Biochemist: How does an antibody grip a face made mostly of strands, where hydrophobic side chains sit among charges of both signs? Our target is a TonB C-terminal domain-containing protein from Cytophagales.

Target: MKLSKILIKNRILNTKLTYTIILLFVNLYFGSCQLNRINTDSASFPGGQKELKSYIKKNLDWQQGQITLEGKVYISFTVNEDGSINEVSLMKGLCAPCDQAALDLVKNMPKWVPASENGKPIKSELIIPIDFKLD

Starting antibody Fv: VH: EVQLVESGGGLVQPGGSLRLSCAASGFTGDPLGTHWVRQAPGKGLEWVAEFLYEDDRTYYADSVKGRFTISADTSKNTAYLQMNSLRAEDTAVYYCARSEYYDGSLLYFNLLEYWGQGTLVTVSS VL: DIQMTQSPSSLSASVGDRVTITCRASQSIRSRLAWYQQKPGKAPKLLIYSASTLQSGVPSRFSGSRSGTDFTLTISSLQPEDFATYYCQQDFKGTPTFGQGTKVEIK

Predicted complex (target, then binder):
Amino acid sequence: MKLSKILIKNRILNTKLTYTIILLFVNLYFGSCQLNRINTDSASFPGGQKELKSYIKKNLDWQQGQITLEGKVYISFTVNEDGSINEVSLMKGLCAPCDQAALDLVKNMPKWVPASENGKPIKSELIIPIDFKLD
Amino acid sequence: EVQLVESGGGLVQPGGSLRLSCAASGFTGDPLGTHWVRQAPGKGLEWVAEFLYEDDRTYYADSVKGRFTISADTSKNTAYLQMNSLRAEDTAVYYCARSEYYDGSLLYFNLLEYWGQGTLVTVSS
Amino acid sequence: DIQMTQSPSSLSASVGDRVTITCRASQSIRSRLAWYQQKPGKAPKLLIYSASTLQSGVPSRFSGSRSGTDFTLTISSLQPEDFATYYCQQDFKGTPTFGQGTKVEIK
């Protein structure tokens, strides 16, 4: 057996032993933390992102103020534990009529699916872009 | 490791112009916005302007609208503040500050995570 | 426009003291409140964001809390390096606005 094979075998064995000791220590410590880790699901529009995009496209009132600019208006709101939304606020504006159209669109949304923590609904804050594209 | 460095400050007469630069280095993430914040001698902090990297939109404090222009050159990792029609009340240390883009989370458009050391602008006769 | 009112405007304290600075928003800003520390001749430094989240590298003696539109920065045991001016700032919407500052001085 070549000397290089013996050295590689011994190196692999020593690494495996060290790795095993570290893994045992890590598993004891982080295994407990992982078992106690909180599962969190984000709030979502009913039917997901596809339905959110469809809702925005259908309900965005472009006719108010003859909106001619393109860009994103960022709206922040709270989704409550029951899925209701409140505290609807303009975070980043584009134009006065754009901003109002975006605010009204979000205020009129149906209930969202609330965020959850270990299956229990929780209150959360969301920011969504309302995209004003010509055509 | 991350650094913002302002330059271009100095003494200027009322009605004059200056251009400030804010050079960014060492950042690995994408910027969300660059802000300018000023502090008059012995006074508090006053927000001046923002450049939003998403679509190059700009926002200004009412006190500087029409006189100041913020811009950025992403190829040089540098933002600029062009200051025209300067007045005595524009005398301040000017800081640039940076908001980071963080994928998949709440956007912090106005959180000033990183600051430069500032550059002094003095407007006097 | 959202007004940020800090109190006190200055305070004197000794090393080891518990220090409390308050900031009130004129309307709801949710938890979108940042605290900055500024030492003389230096740039401001972010301490706390989202009302209570410590920025990386900030000592654990700093903490923040919220009750409605009232926000508190607490230094649990004041150190010599903590003598500075502290600013709150709303980062919720519109123009970012700062409190007028609280100067913390050694007694």
């Amino acid at each position: 057996m070549k000397l290089s094979k013996i050295l590689i075998k011994n190196r692999i064995l020593n690494t495996k032993l060290t790795y095993t000791i570290i893994l045992l220590f890590v598993n004891l410590y982080f295994g407990s933390c992982q078992l106690n880790r909180i599962n969190t699901d984000s709030a979502s529009f009913p039917g997901g992102q596809k339905e959110l995009k469809s809702y925005i496209k259908k309900n965005l009132d472009w006719q108010q103020g003859q909106i001619t600019l393109e860009g994103k208006v960022y709206i922040s709101f709270t989704v409550n534990e029951d899925g209701s939304i409140n505290e609807v606020s303009l975070m980043k504006g584009l134009c006065a009529p754009c901003d109002q159209a975006a605010l009204d669109l979000v205020k009129n949304m149906p209930k969202w699916v609330p965020a959850s923590e270990n299956g229990k609904p929780i209150k959360s804050e969301l920011i969504i872009p309302i995209d004003f594209k010509l055509d | 490791e991350v650094q913002l460095v302002e330059s271009g400050g100095g003494l200027v007469q009322p009605g004059g112009s200056l251009r400030l630069s804010c050079a960014a280095s060492g950042f690995t993430g994408d910027p969300l916005g660059t802000h300018w914040v000023r502090q008059a001698p012995g006074k508090g902090l006053e927000w001046v302007a923002e450049f939003l990297y998403e679509d190059d939109r700009t926002y200004y404090a009412d006190s500087v609208k029409g006189r100041f222009t913020i811009s950025a050159d992403t190829s040089k990792n540098t933002a600029y503040l062009q200051m025209n029609s300067l007045r005595a009340e524009d005398t301040a240390v000017y800081y640039c500050a940076r908001s980071e883009y963080y994928d998949g989370s709440l956007l912090y458009f106005n959180l000033l995570e990183y600051w430069g050391q500032g550059t002094l602008v003095t407007v006097s006769s | 426009d959202i007004q940020m009112t800090q109190s006190p405007s200055s305070l004197s304290a000794s090393v080891g003291d518990r220090v409390t600075i308050t900031c009130r928003a004129s309307q709801s800003i949710r938890s979108r409140l940042a605290w900055y520390q500024q030492k003389p001749g230096k740039a401001p430094k972010l301490l706390i964001y989202s009302a209570s989240t410590l920025q990386s590298g900030v000592p654990s003696r700093f903490s923040g809390s919220r009750s409605g539109t009232d926000f508190t920065l607490t230094i649990s045991s004041l150190q010599p390096e903590d003598f500075a001016t502290y600013y709150c700032q709303q980062d919720f919407k519109g123009t970012p606005t700062f409190g007028q500052g609280t100067k913390v001085e050694i007694k």

Structural biologist: Every structure here, and every gain or loss in binding, is computed rather than measured. Numbering runs sequentially along each chain, and residues without a chain label are the target's.

Biochemist: Does binding rise after heavy-chain Y59F?

Structural biologist: No, it is predicted to fall sharply. This CDR-H2 tyrosine rests against K92 and hydrogen-bonds to the G93 backbone. Phenylalanine loses the bond and only grazes K92, so the hydroxyl probably helps seat the ring. The starting design remains the current lead.

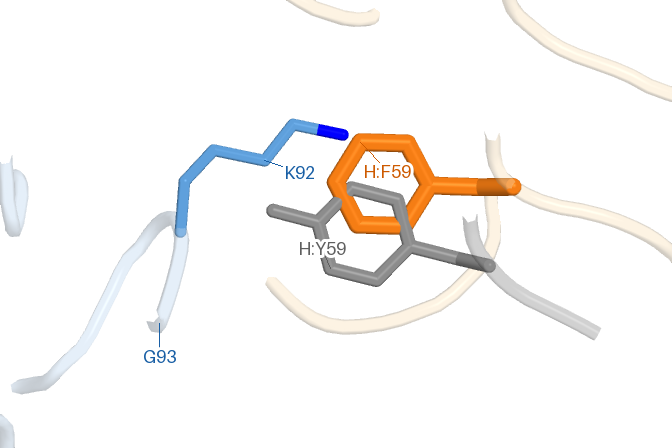
Heavy-chain Y59F beside K92 and G93, with the old side chain gray, the new one orange and target residues blue. Here and below, any dashes link polar atoms that lie close in one sampled model; the discussion ignores those that don't recur across predictions.

Biochemist: What do you anticipate from heavy-chain E50D and F109Q with light-chain S28G and R32F?

Structural biologist: A decline in predicted binding. The pose shifts, and light-chain F32 meets E125, L126 and I127. However, the shorter heavy-chain D50 loses the salt bridge to K92, and polar heavy-chain Q109 gives up packing against Y74 and K92. Either loss could matter.

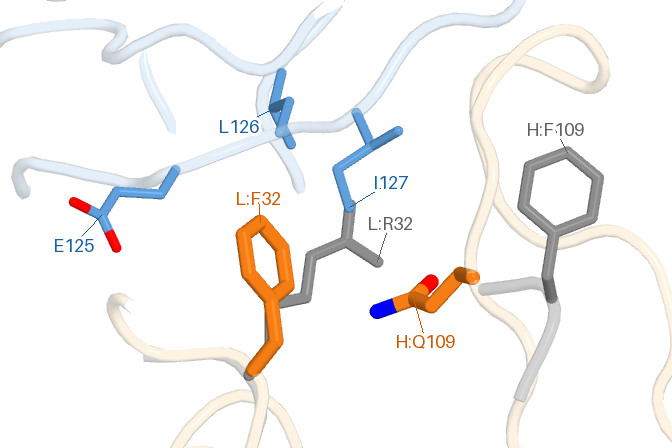
Light-chain R32F and heavy-chain F109Q with E125, L126 and I127, the old binder overlaid on the new pose.

Biochemist: Heavy-chain E54S and F109L with light-chain R30K: keep or toss?

Structural biologist: Keep; modelled binding improves, making this the current lead. Heavy-chain S54 retains the hydrogen bond to Y74 and adds one from its backbone to K72. In CDR-H3, heavy-chain L109 preserves hydrophobic packing and also reaches M91. Light-chain K30, in CDR-L1, loses arginine's salt bridges to E87 and E125 but gains a hydrogen bond to S89. No single swap can take the credit.

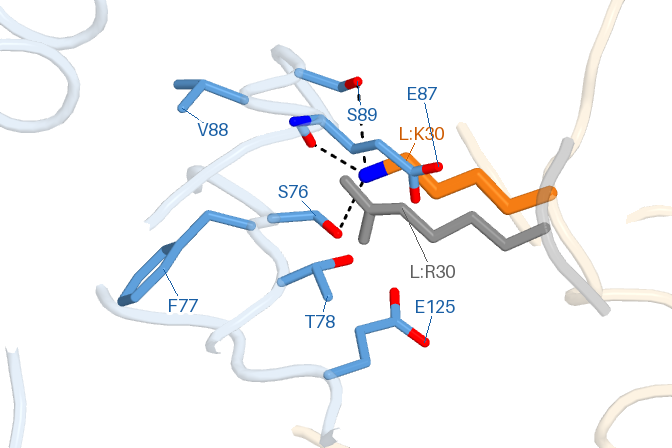
Light-chain R30K near S76, E87, S89 and E125.

Biochemist: Would a variant with heavy-chain L52G, Y59W and L106E plus light-chain F92Y bind less well than the current lead?

Structural biologist: Yes, far less well, by prediction. Heavy-chain G52 has no side chain to cover Y74 and K92. Heavy-chain E106 forms a salt bridge with K72 but abandons I127 and I128, and the pose moves. New polar bonds apparently cannot repay the lost packing.

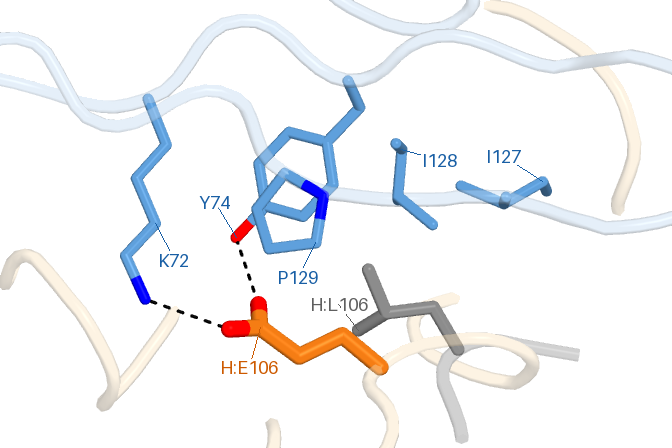
Heavy-chain L106E with K72, Y74, I127, I128 and P129.

Biochemist: Are heavy-chain L109F and N110E with light-chain K30F and R32H likely to reinforce the interaction?

Structural biologist: No, they are expected to undermine it badly. No reliable pose emerges, so I can only reason from the old contacts. The swaps replace heavy-chain N110, which hydrogen-bonds to K92, and remove positive charge near E87 and E125.

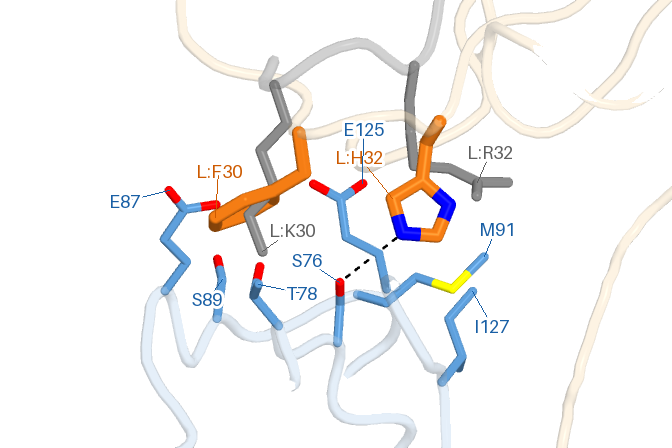
Light-chain K30F and R32H with S76, E87, M91 and E125.

Biochemist: Are heavy-chain L52P and D55T with light-chain R32Y and F92Y tolerated without loss of affinity?

Structural biologist: No, computed affinity drops. The new tyrosines hydrogen-bond to S76 and S89 in a shifted pose. Meanwhile, heavy-chain P52 loses Y74, and heavy-chain T55 loses aspartate's packing against K72 and Y74. Those CDR-H2 losses may outweigh the gains.

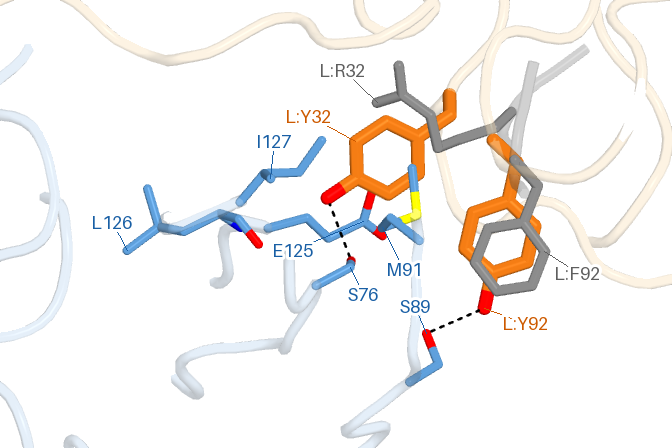
Light-chain R32Y and F92Y near S76, S89, M91 and I127.

Biochemist: Does binding rise after heavy-chain S54T and L109G with light-chain D91N?

Structural biologist: No, the prediction is a steep fall. The pose is too uncertain to show new contacts, but glycine removes a leucine that touches Y74, M91 and K92, plausibly leaving a cavity.

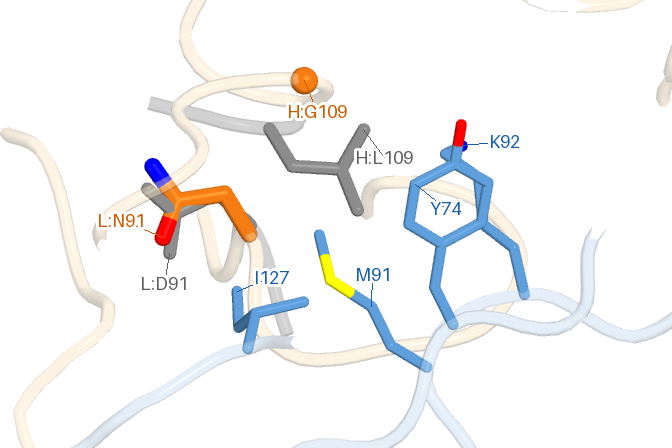
Heavy-chain L109G and light-chain D91N with Y74, M91, K92 and I127.

Biochemist: What would you expect from heavy-chain L52F and L107P with light-chain K93Y?

Structural biologist: A large decline in modelled binding. Heavy-chain F52 still meets Y74 and K92, and heavy-chain P107 touches I127, but the binder repositions. Heavy-chain S54 loses its backbone bond to K72, and light-chain Y93 only brushes M91, where lysine packs. These changes don't fully explain so large a drop.

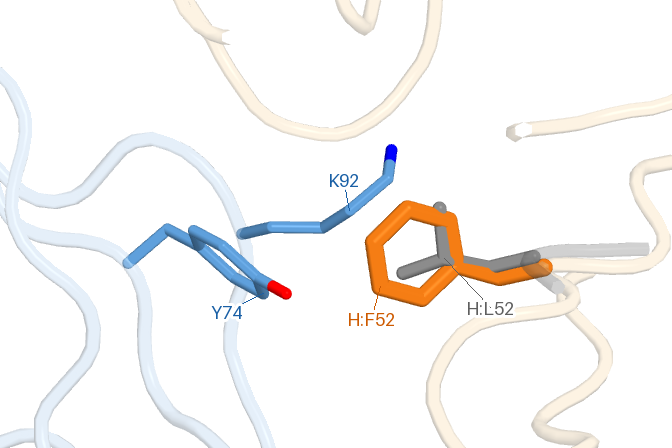
Heavy-chain L52F beside Y74 and K92, the old binder overlaid on the new pose.

Biochemist: Heavy-chain D55V with light-chain K30S, R32M and K93I: keep or toss?

Structural biologist: Toss; predicted binding is much worse, with no dependable pose. Every swap removes a charge, including light-chain R32's, which pairs with E125. Lost polar contacts are a possible cause.

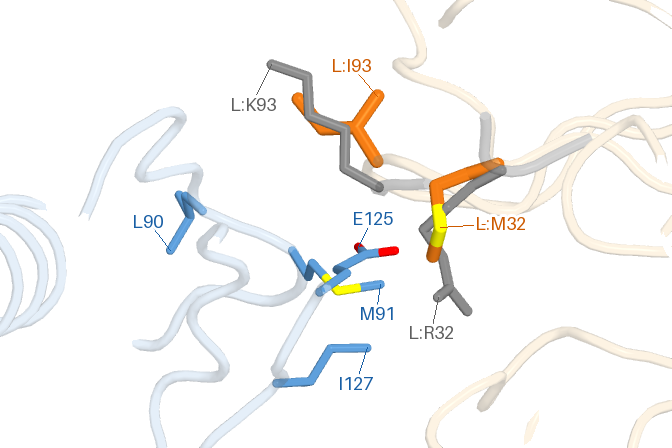
Light-chain K93I and R32M with L90, M91, E125 and I127, the variant overlaid on the earlier pose.

Biochemist: Would heavy-chain L52Y, D55S and L106I with light-chain F92L bind less well than the current lead?

Structural biologist: Yes, much less well in the calculation. All the replaced residues pack against the target, notably heavy-chain L106 across Y74, I127, I128 and P129. Shape may matter as well as hydrophobicity, but without a trustworthy pose the cause stays open.

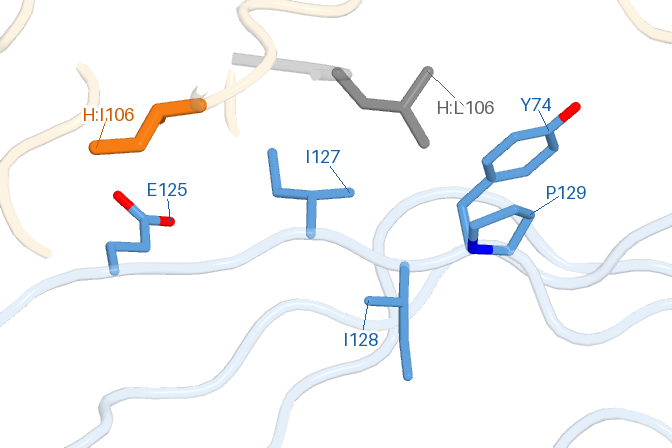
Heavy-chain L106I with Y74, I127, I128 and P129, the variant overlaid on the earlier pose.

Biochemist: Is heavy-chain S105N alone likely to reinforce the interaction?

Structural biologist: No, it is predicted to weaken it. Neither serine nor asparagine holds a stable contact from this CDR-H3 position, so the contacts offer no explanation.

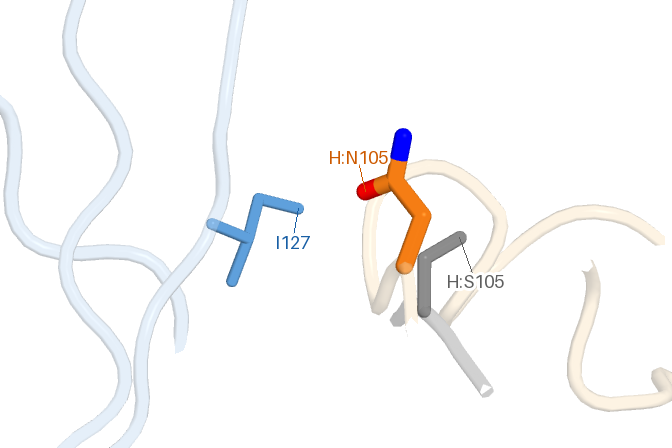
Heavy-chain S105N with I127.

Biochemist: Is light-chain R32Y alone tolerated without loss of affinity?

Structural biologist: Yes, and computed affinity even improves, so this becomes the current lead. Arginine's salt bridge to E125 gives way to a hydrogen bond with S76 and packing against S76, E125 and I127 as the pose adjusts. A ring with a hydroxyl seems to suit this mixed patch. That suggests the accompanying swaps cause the loss in round six.

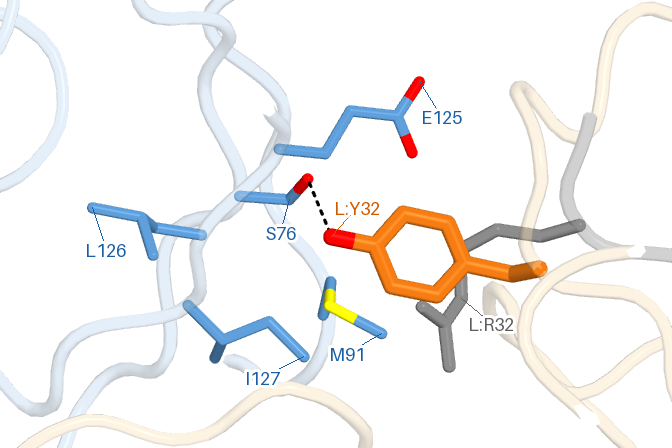
Light-chain R32Y near S76, M91, E125 and I127.

Biochemist: Does binding rise after heavy-chain D103G, S105N and L107N with light-chain K93R?

Structural biologist: Yes, predicted binding rises, and all are carried forward. Heavy-chain N105 now hydrogen-bonds to Q49 and nestles against W112, L126 and I128, where serine hardly reaches the target. Light-chain R93 trades M91 packing for a bond to the L90 backbone. Heavy-chain G103 and N107 make little or no contact. Since heavy-chain S105N alone loses in round eleven, its fit probably depends on the neighbouring swaps or the altered pose.

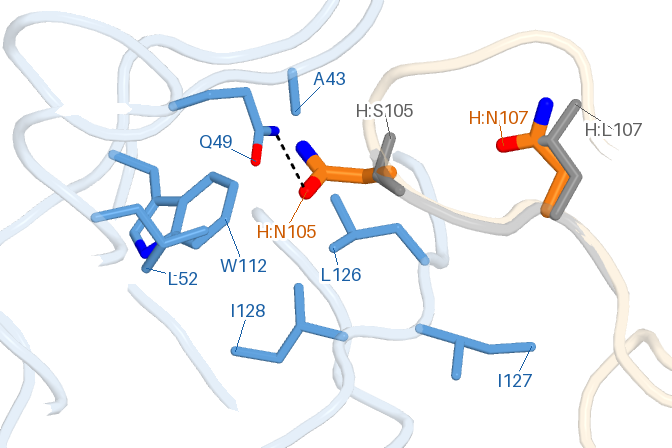
Heavy-chain S105N and L107N with Q49, W112, L126, I127 and I128.

Biochemist: What do you anticipate from heavy-chain S54N and Y59V with light-chain D91S?

Structural biologist: A decline in computed binding, so the current lead stands. Heavy-chain N54 keeps serine's contacts, and light-chain S91 stays marginal. The smaller heavy-chain V59 loses K92, while heavy-chain N105 loses Q49 and W112, and both losses may contribute.

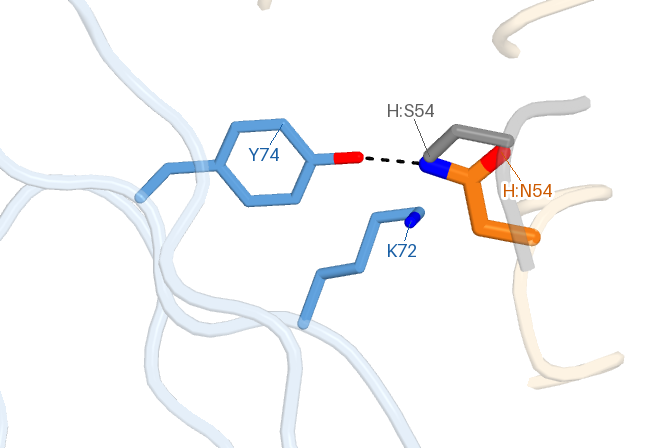
Heavy-chain S54N beside K72 and Y74.

Biochemist: Which design comes out best?

Structural biologist: The one from round thirteen, predicted to bind far better than the start, with a confidently modelled interface. It carries heavy-chain E54S, D103G, S105N, L107N and F109L, plus light-chain R30K, R32Y and K93R.

Final design: VH: EVQLVESGGGLVQPGGSLRLSCAASGFTGDPLGTHWVRQAPGKGLEWVAEFLYSDDRTYYADSVKGRFTISADTSKNTAYLQMNSLRAEDTAVYYCARSEYYGGNLNYLNLLEYWGQGTLVTVSS VL: DIQMTQSPSSLSASVGDRVTITCRASQSIKSYLAWYQQKPGKAPKLLIYSASTLQSGVPSRFSGSRSGTDFTLTISSLQPEDFATYYCQQDFRGTPTFGQGTKVEIK

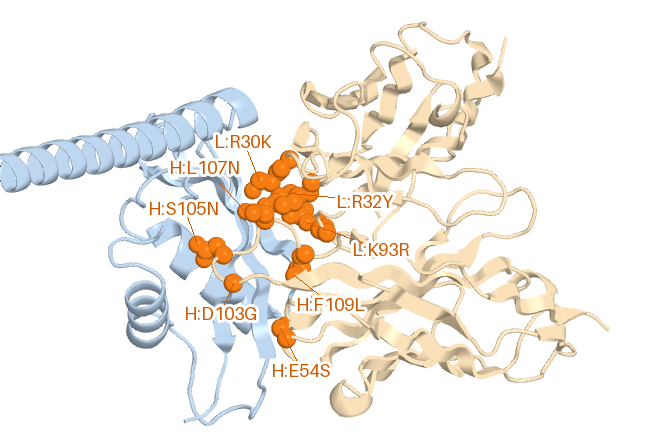
The final complex, with the target pale blue, the binder pale orange and side chains that differ from the start as orange spheres.

Biochemist: So what does this target want?

Structural biologist: The predictions favor hydrophobic packing edged with polar bonds. Leucines at heavy-chain 52, 106 and 109 cover Y74, K92 and I127. K92 also takes a salt bridge from heavy-chain E50, a hydrogen bond from heavy-chain N110 and the ring of heavy-chain Y59. Small, polar heavy-chain S54 bonds to Y74, and heavy-chain N105 reaches Q49 given suitable surroundings. Light-chain K30 and Y32 supply hydrogen bonds to S76, while aromatic light-chain F92 covers S89 and M91.

The predictions disfavor replacing heavy-chain Y59, shortening heavy-chain E50, putting glycine or polar residues at those leucine positions, and removing the charge at light-chain 30. Most of these warnings come from combined swaps, so blame on any one position remains an inference.